Side-chain replacements in a nanobody against an Aeropyrum Alba-like protein

The target was a DNA/RNA-binding protein with an Alba-like domain from the archaeon Aeropyrum, and the sequence used may be just one domain of it. The site was a mostly helical surface, where small and hydrophobic side chains lay between acidic ones, bordered by loops from near the N terminus.

Target sequence: MPQRGFIRVKDGVNPEDLAITLVVECKERGRVRLRAVGSEVCTLFESLRIAQETLGRQLKIQILDIKPNFSGPTRETEIVVEASLDE

Starting nanobody: EVQLVESGGGLVQAGGSLRLSCAASGSTIKNAYMRWYRQAPGKQRELVASISSLDVTDYVDSVKGRFTISRDNAENTLYLQMNSLKPEDTAVYYCWDIRLRGRLIEYWGQGTQVTVSS

Backbone model:
């Protein structure tokens, strides 16, 4: 399958459902890139933990970007993360 | 236990349309990672379409623009809308679901036959 761009973490997705997407995307495409804002960041990292447990191995996790929102009304930070199966 | 039951297959002329349904029971399909596969006689089962827990859809090149995967959370049903059907689309179509229940568990439906006549 061709590589895809960044996937937005949805508000309200539970970490186990997101972990399934992480595992499947990593196995089939070698890596997955995600964008998360605010509370979605916590969901993303819990999902990464579950995905590693499910795979029985560590994922290579890279933070590609951090965009603090210092001037917006919510002041929520956006993070862009890549997880991959590179050993 | 998750059970998947496909329906909506049949015989159709080339250029026609069908909508396949996959009724799920035993668990909600909201945010589930689900797929449609197909298997033509004498060939290996192949991926047709997928929808991720984030609602990202993907399609094999031969069906892009003709097929649409979707789900109805209220009816707990996954769909495959198939338009502009070709004889090459003749196959048994299977619904697929993967869950985390301590480990990854795959669920398959029984399949529904789609036959496209020239």
């Amino acid at each position: 399958m061709p590589q895809r761009g960044f996937i937005r973490v949805k508000d309200g997705v539970n970490p186990e459902d997101l972990a399934i997407t992480l595992v499947v995307e990593c196995k089939e495409r070698g890596r997955v890139r995600l964008r998360a804002v605010g509370s979605e960041v916590c969901t993303l990292f819990e999902s990464l933990r579950i995905a590693q447990e499910t795979l029985g191995r560590q994922l290579k996790i890279q933070i590609l970007d951090i965009k603090p929102n210092f001037s917006g009304p919510t002041r929520e930070t956006e993070i862009v993360v890549e997880a991959s199966l590179d050993e | 236990e998750v059970q998947l039951v496909e329906s909506g297959g049949g015989l159709v002329q080339a250029g026609g349309s069908l909508r396949l349904s996959c009724a799920a029971s035993g668990s909600t399909i909201k945010n589930a990672y689900m797929r449609w596969y197909r298997q033509a006689p004498g060939k290996q089962r192949e991926l047709v379409a997928s929808i991720s827990s984030l609602d990202v859809t993907d399609y094999v090149d031969s069906v892009k623009g003709r097929f649409t995967i979707s789900r109805d959370n209220a009816e707990n049903t996954l769909y495959l809308q198939m338009n502009s059907l070709k004889p090459e689309d003749t196959a048994v179509y299977y619904c697929w679901d993967i869950r985390l229940r301590g480990r990854l568990i795959e669920y398959w439906g029984q399949g529904t036959q789609v036959t496209v006549s020239s």

The structures and binding effects described here, however plausible, were all computed rather than measured. Residues are numbered sequentially along each chain, not by an antibody scheme.

In the starting model, the nanobody's CDR1 lay along the target helix running from D17 to E28. CDR2 touched the same helix and reached the target's loop residues R4, I7, K10 and V13, while CDR3 rested on target I20 and T54. Each mutant was made from, and compared with, the best design up to that point, called here the working design.

The first mutant changed L to P at position 54 and D to E at position 58, both in CDR2. The leucine had nestled among target I7, K10, V13 and L18, and the aspartate had formed salt bridges with target R4 and R29. The pair was expected to leave the complex about as strong as before, and was not kept. E58 retained both bridges but came near the like charge of target E25. P54 no longer reached L18, and its neighbours lost polar contacts, so this region appeared to tolerate some rearrangement.

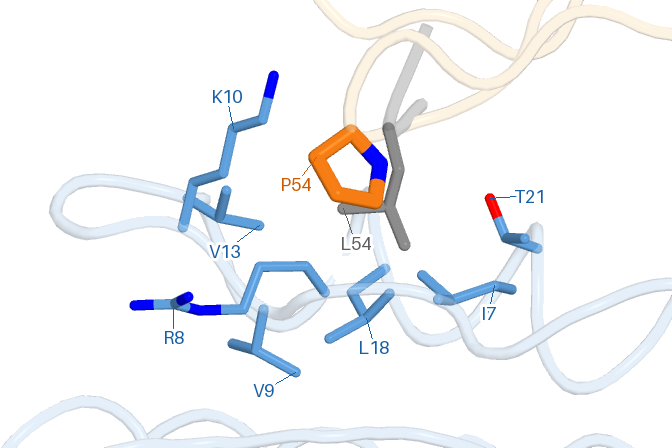
L to P at position 54, with the old side chain gray, the new one orange, and target residues including I7, K10, V13 and L18 blue. Only one of the repeated predictions is pictured each time, with dashes for its possible hydrogen bonds; some don't hold up in repeat predictions, and the text doesn't count them.

Next came Y to I at position 33 in CDR1, with R to S at position 99 in CDR3. The tyrosine had lain across target I20, T21 and V24 and hydrogen bonded to E25, whereas the arginine only grazed I20. According to the structural model, the replacements greatly decreased binding, and they were dropped. The nanobody could not be placed reliably on the target. The tyrosine had more to lose, although this mutant could not separate the two changes.

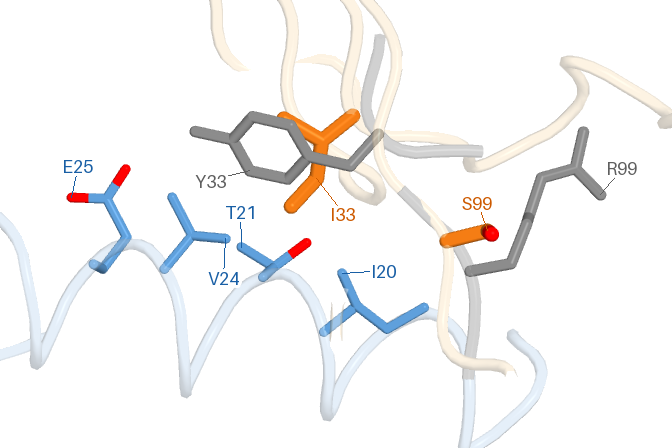
Y to I at position 33 and R to S at position 99, with target I20, T21, V24 and E25.

Another mutant combined V to T at position 56 with D to E at position 58. In CDR2, the valine had touched target I7 and the aspartate had paired with target R4 and R29. The prediction made this binder worse at holding the target, so the working design stood. T56 exchanged the I7 contact for a hydrogen bond to R4, while E58 kept both salt bridges. That exchange may have been a poor one, but neither replacement was tested alone.

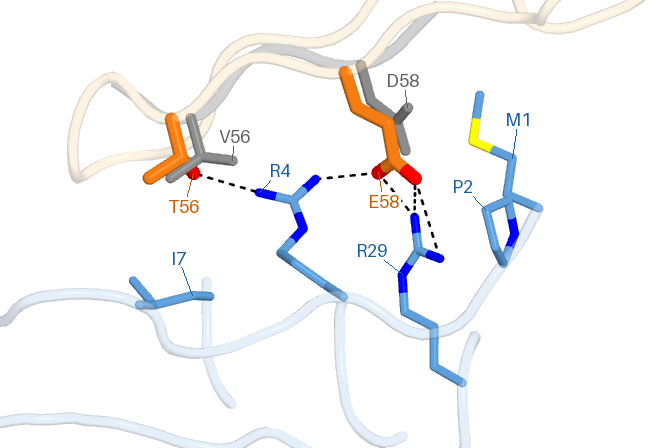
V to T at position 56 and D to E at position 58, near target R4, I7 and R29.

Y to V at position 33 was then paired with T to W at position 57. The tyrosine had covered the target helix around T21 and V24, while the CDR2 threonine just brushed target R4. These replacements were expected to weaken the complex severely and were discarded. No dependable bound arrangement emerged. Valine could presumably match neither the ring's reach nor its hydrogen bond, though the bulky tryptophan may also have interfered.

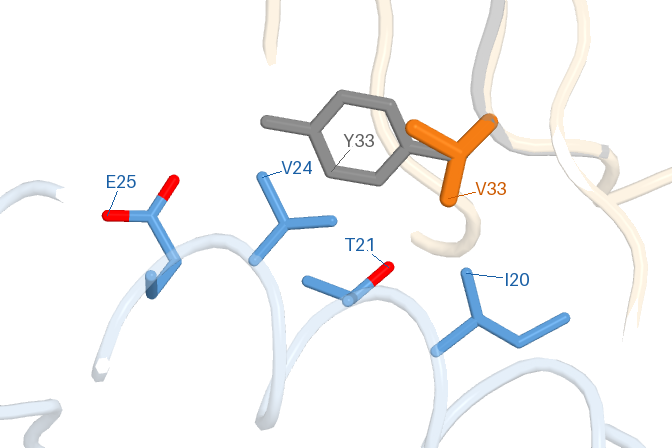
Y to V at position 33, facing target I20, T21, V24 and E25.

Within CDR1, K to H at position 30 was tried with Y to I at position 33. The lysine had made only glancing contact with target D17, beside the tyrosine's patch of I20, T21, V24 and E25. Modelled binding fell sharply, and the starting sequence remained the working design. Again the model found no convincing way to seat the nanobody. The mutants that behaved this way had all lost Y33, which suggested a common cause.

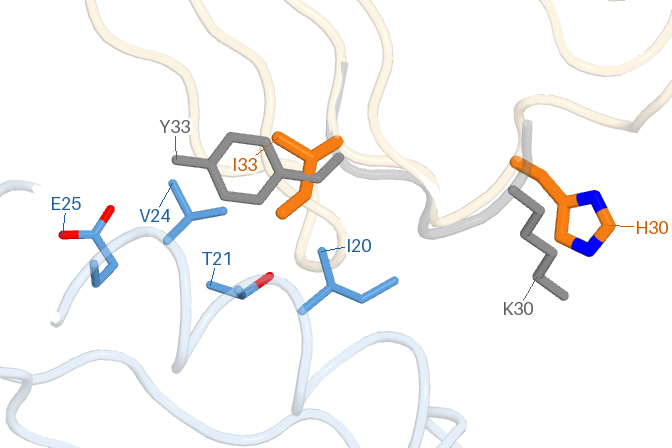
K to H at position 30 and Y to I at position 33, with target I20, T21, V24 and E25.

A single replacement followed, V to N at position 56, where the valine had leaned on target I7. According to the prediction, the binder was no better or worse at holding the target, and the change was not adopted. Asparagine still lay against I7, suggesting that this contact did not require a hydrophobic side chain.

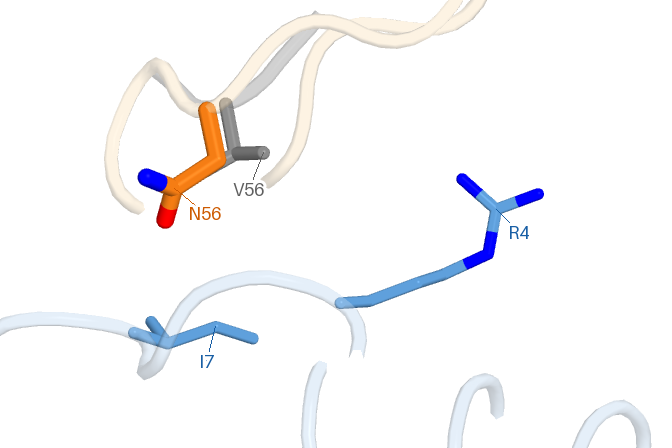
V to N at position 56, beside target R4 and I7.

A to K at position 32 altered a CDR1 residue that had no steady contact with the target. It was expected to leave the strength of the complex essentially unchanged, and the working design stayed as it was. The lysine reached target D17 and formed a salt bridge, and the binder's L54 gained a backbone hydrogen bond to target K10. Perhaps the cost of desolvating and ordering the lysine offset those gains.

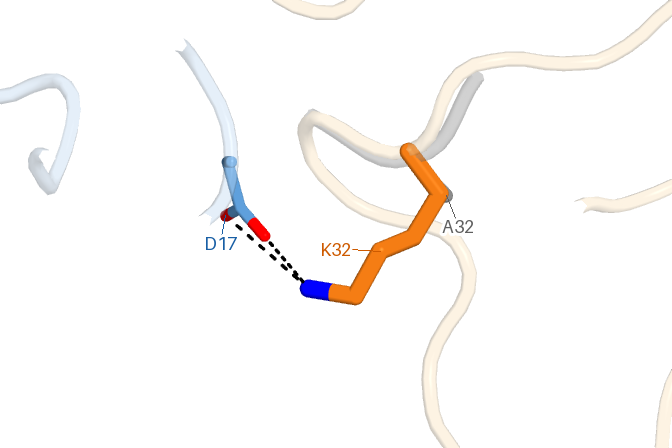
A to K at position 32, beside target D17.

Two adjacent CDR2 serines were changed together, S to E at position 52 and S to A at position 53. S52 had hardly reached target T21, while S53 had touched target D17 and hydrogen bonded to its backbone and to T21. According to the structural model, the pair increased binding, and this mutant became the working design. E52 lay against T21 and hydrogen bonded to it. A53 gave up the serine's side-chain bonds but kept the D17 contact and the backbone bond to T21. Elsewhere, binder L54 gained a backbone bond to target K10 as binder D55 lost its salt bridge there, and binder L100 reached target T54. The longer glutamate plausibly engaged T21 better, but the credit belonged to the pair.

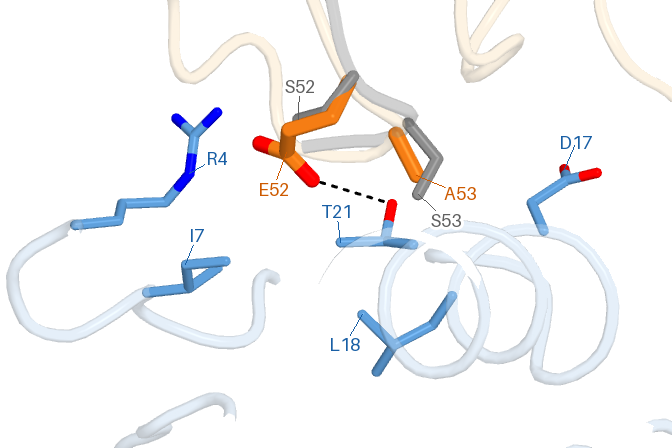
S to E at position 52 and S to A at position 53, near target D17, L18 and T21.

On this new background, Y to I at position 33 was made alone. The tyrosine had been touching target T21 and V24 and bonding to E25. The binder was predicted to be far worse at holding the target, so tyrosine stayed. The mutant had no trustworthy bound position. This replacement was thus sufficient for a large loss, probably because a short, branched side chain offered neither a broad face nor a polar tip.

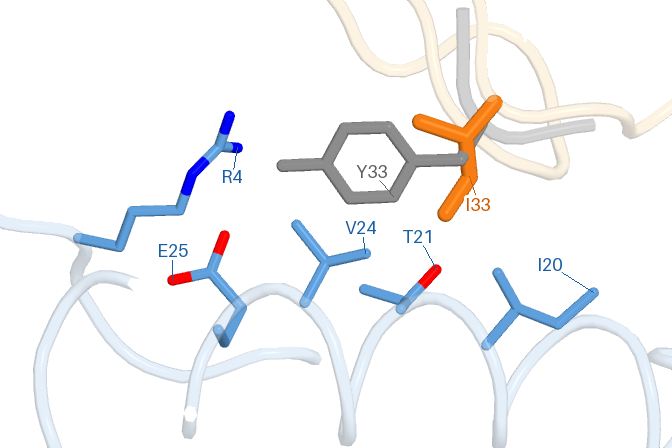
Y to I at position 33, with target residues including T21, V24 and E25.

A to K at position 32 then returned, accompanied by T to V at position 57. The alanine had lacked a steady partner, and the threonine had only skimmed target R4. Together they were expected to strengthen the complex, and both entered the working design. K32 again lay against target D17 in a salt bridge, while V57 remained at the margin of R4. The bridge was a tempting explanation, but lysine alone had made little difference earlier. The valine, which suits a beta strand, or the altered residues at 52 and 53 may have mattered too.

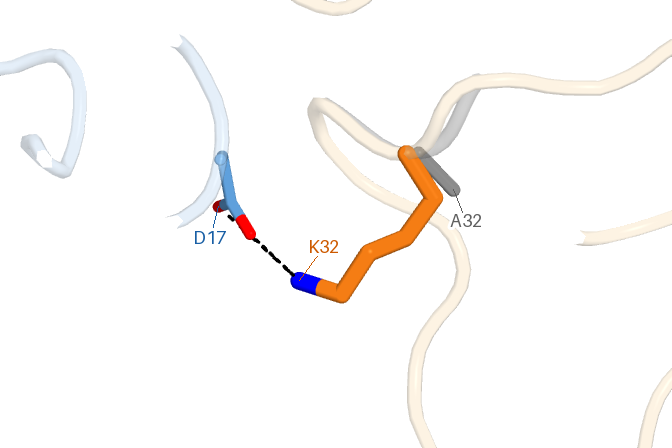
A to K at position 32, shown with target D17.

V to N at position 56 was also revisited, with the valine now resting on both target R4 and I7. In the structural model binding increased, and the asparagine was carried forward. It made only faint contact with either residue, so the contacts did not explain the gain. Since the same replacement had been neutral in the starting sequence, its value seemed to depend on its surroundings.

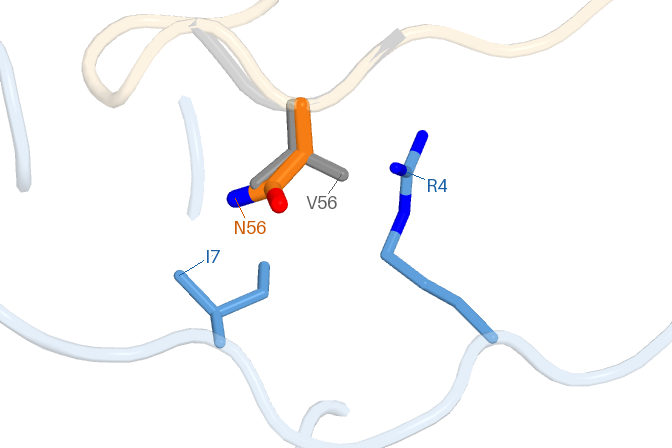
V to N at position 56, shown with target R4 and I7.

The next mutant had Y to H at position 33 and R to S at position 35, both in CDR1. The tyrosine had spanned target I20, T21, V24 and E25, and the arginine had formed a salt bridge with target E28. The predicted hold on the target became much poorer, and neither was kept. H33 touched T21 and V24 and hydrogen bonded to T21, but missed I20 and E25. S35 found no steady partner, and binder E52 lost its bond to T21. Releasing both target glutamates probably hurt, though each replacement's share was unknown.

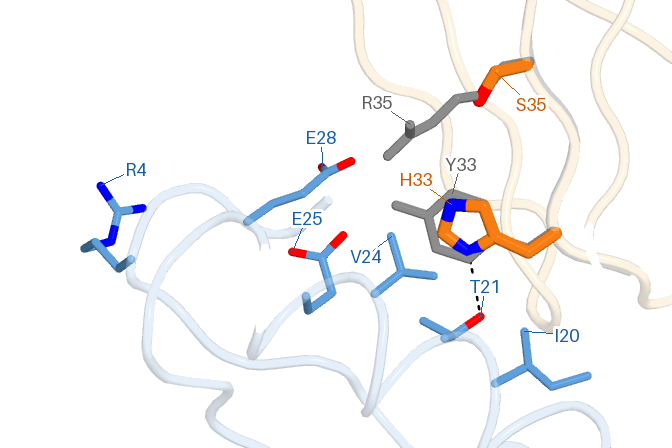
Y to H at position 33 and R to S at position 35, near target T21, V24, E25 and E28.

M to L at position 34 in CDR1 was combined with L to V at position 104 in CDR3. The methionine had no lasting target contact, while the leucine had rested on target T54. The combination was expected to weaken the complex and was set aside. V104 scarcely reached target V23 and T54, L34 stayed off the interface, and binder A53 lost contact with target D17, although some contacts formed elsewhere. Either the shorter reach at 104 or altered internal packing at 34 could have been responsible.

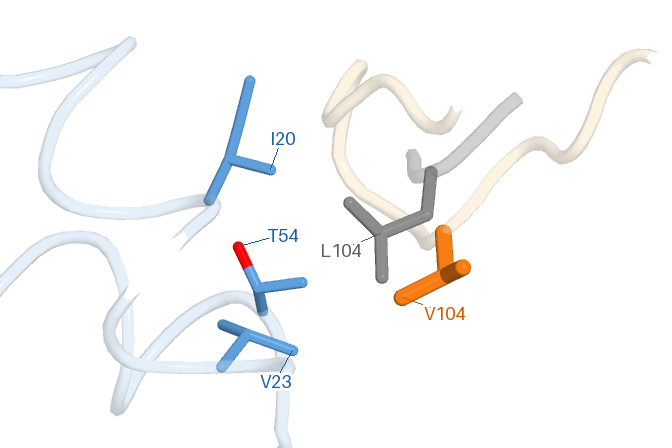
L to V at position 104, with target I20, V23 and T54.

Y to I at position 33 was tested again in the current working design, where the ring covered target I20, T21 and V24 and its hydroxyl met E25. According to the model, binding dropped steeply, and the replacement was rejected. This time the nanobody could be placed, but isoleucine touched only V24, and binder E52 lost its hydrogen bond to T21. The intervening improvements had apparently not made the tyrosine dispensable.

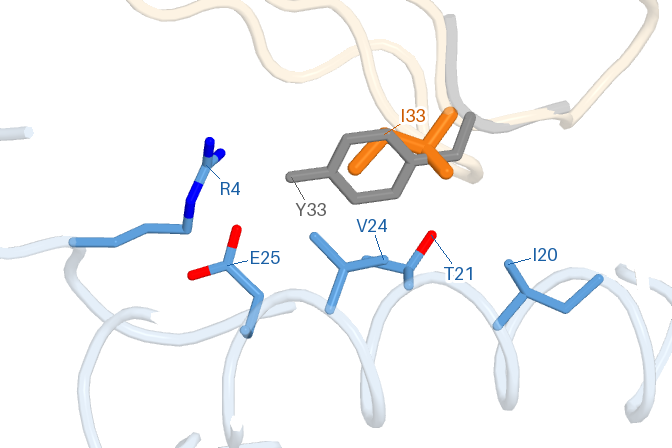
Y to I at position 33, opposite target I20, T21, V24 and E25.

Y to R at position 33 put a long, charged side chain where the ring had met those same target residues. The prediction left the binder far worse at holding the target, and tyrosine was retained. Arginine formed a salt bridge with E25 and touched V24, but abandoned I20 and T21 and approached the positive charge of target R4. Binder N31, E52 and A53 also lost contacts. Pairing with E25 seemed unable to substitute for the ring's fit against the helix.

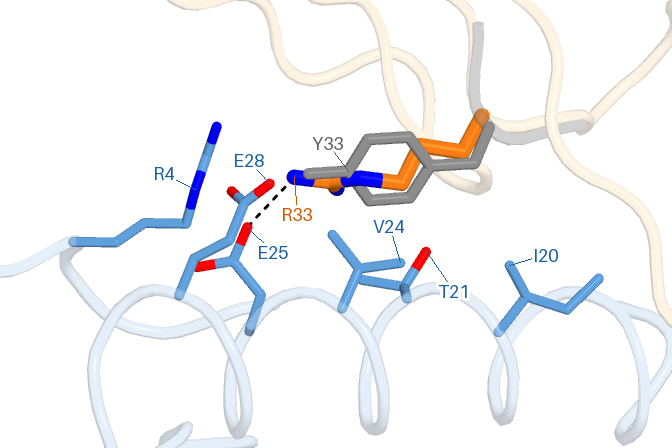
Y to R at position 33, among target R4, T21, V24 and E25.

Back in CDR2, E to N at position 52 came with A to V at position 53. The glutamate had touched and hydrogen bonded to target T21, while the alanine had touched target D17 and bonded to T21 through its backbone. The pair was expected to weaken the complex greatly and was not taken up. N52 hardly reached target I7 or T21, and V53 lay against target D17 and L18 without the backbone bond. Binder N31 and K32 also lost their packing against D17. A shorter residue at 52 and a bulkier one at 53 may together have unseated the loop from T21.

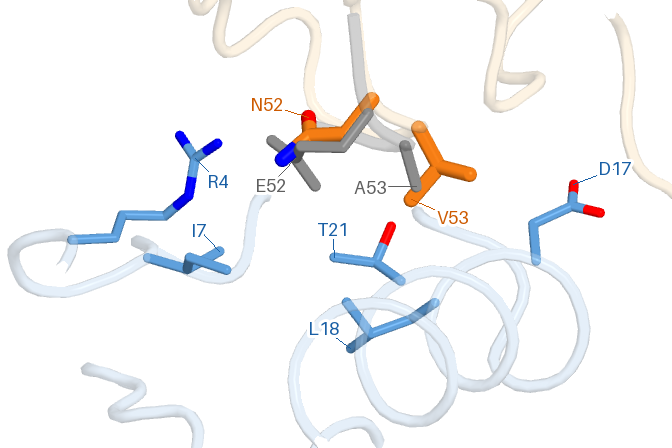
E to N at position 52 and A to V at position 53, near target I7, D17, L18 and T21.

The best design overall carried A to K at position 32, S to E at 52, S to A at 53, V to N at 56 and T to V at 57. It was predicted to bind far better than the starting nanobody, with a confidently modelled interface.

Final nanobody: EVQLVESGGGLVQAGGSLRLSCAASGSTIKNKYMRWYRQAPGKQRELVASIEALDNVDYVDSVKGRFTISRDNAENTLYLQMNSLKPEDTAVYYCWDIRLRGRLIEYWGQGTQVTVSS

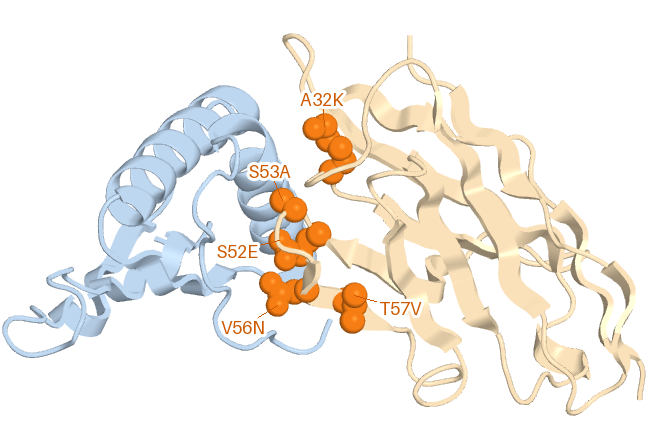
The whole final complex, with the target pale blue, the binder pale orange and the side chains that differ from the start as orange spheres.

Above all, the predictions favored tyrosine at binder position 33, covering target I20, T21 and V24 and hydrogen bonding to E25. Every mutant with an aliphatic residue, histidine or arginine there fared far worse. They also favored glutamate at 52 with a small alanine at 53, both bonding to target T21, over asparagine paired with valine. In the preferred design, binder K32 and R35 met the acidic target residues D17 and E28, binder D58 paired with target R29, and leucines at 54, 100 and 104 supplied the surrounding packing. Asparagine at 56 helped only in the later background, and valine at 57 was favored in company with K32, neither through an evident contact. The changes to avoid were those that removed the tyrosine or loosened the hold on T21, and shortening the side chains at 35 or 104 deserved caution, though each was tried only as part of a pair.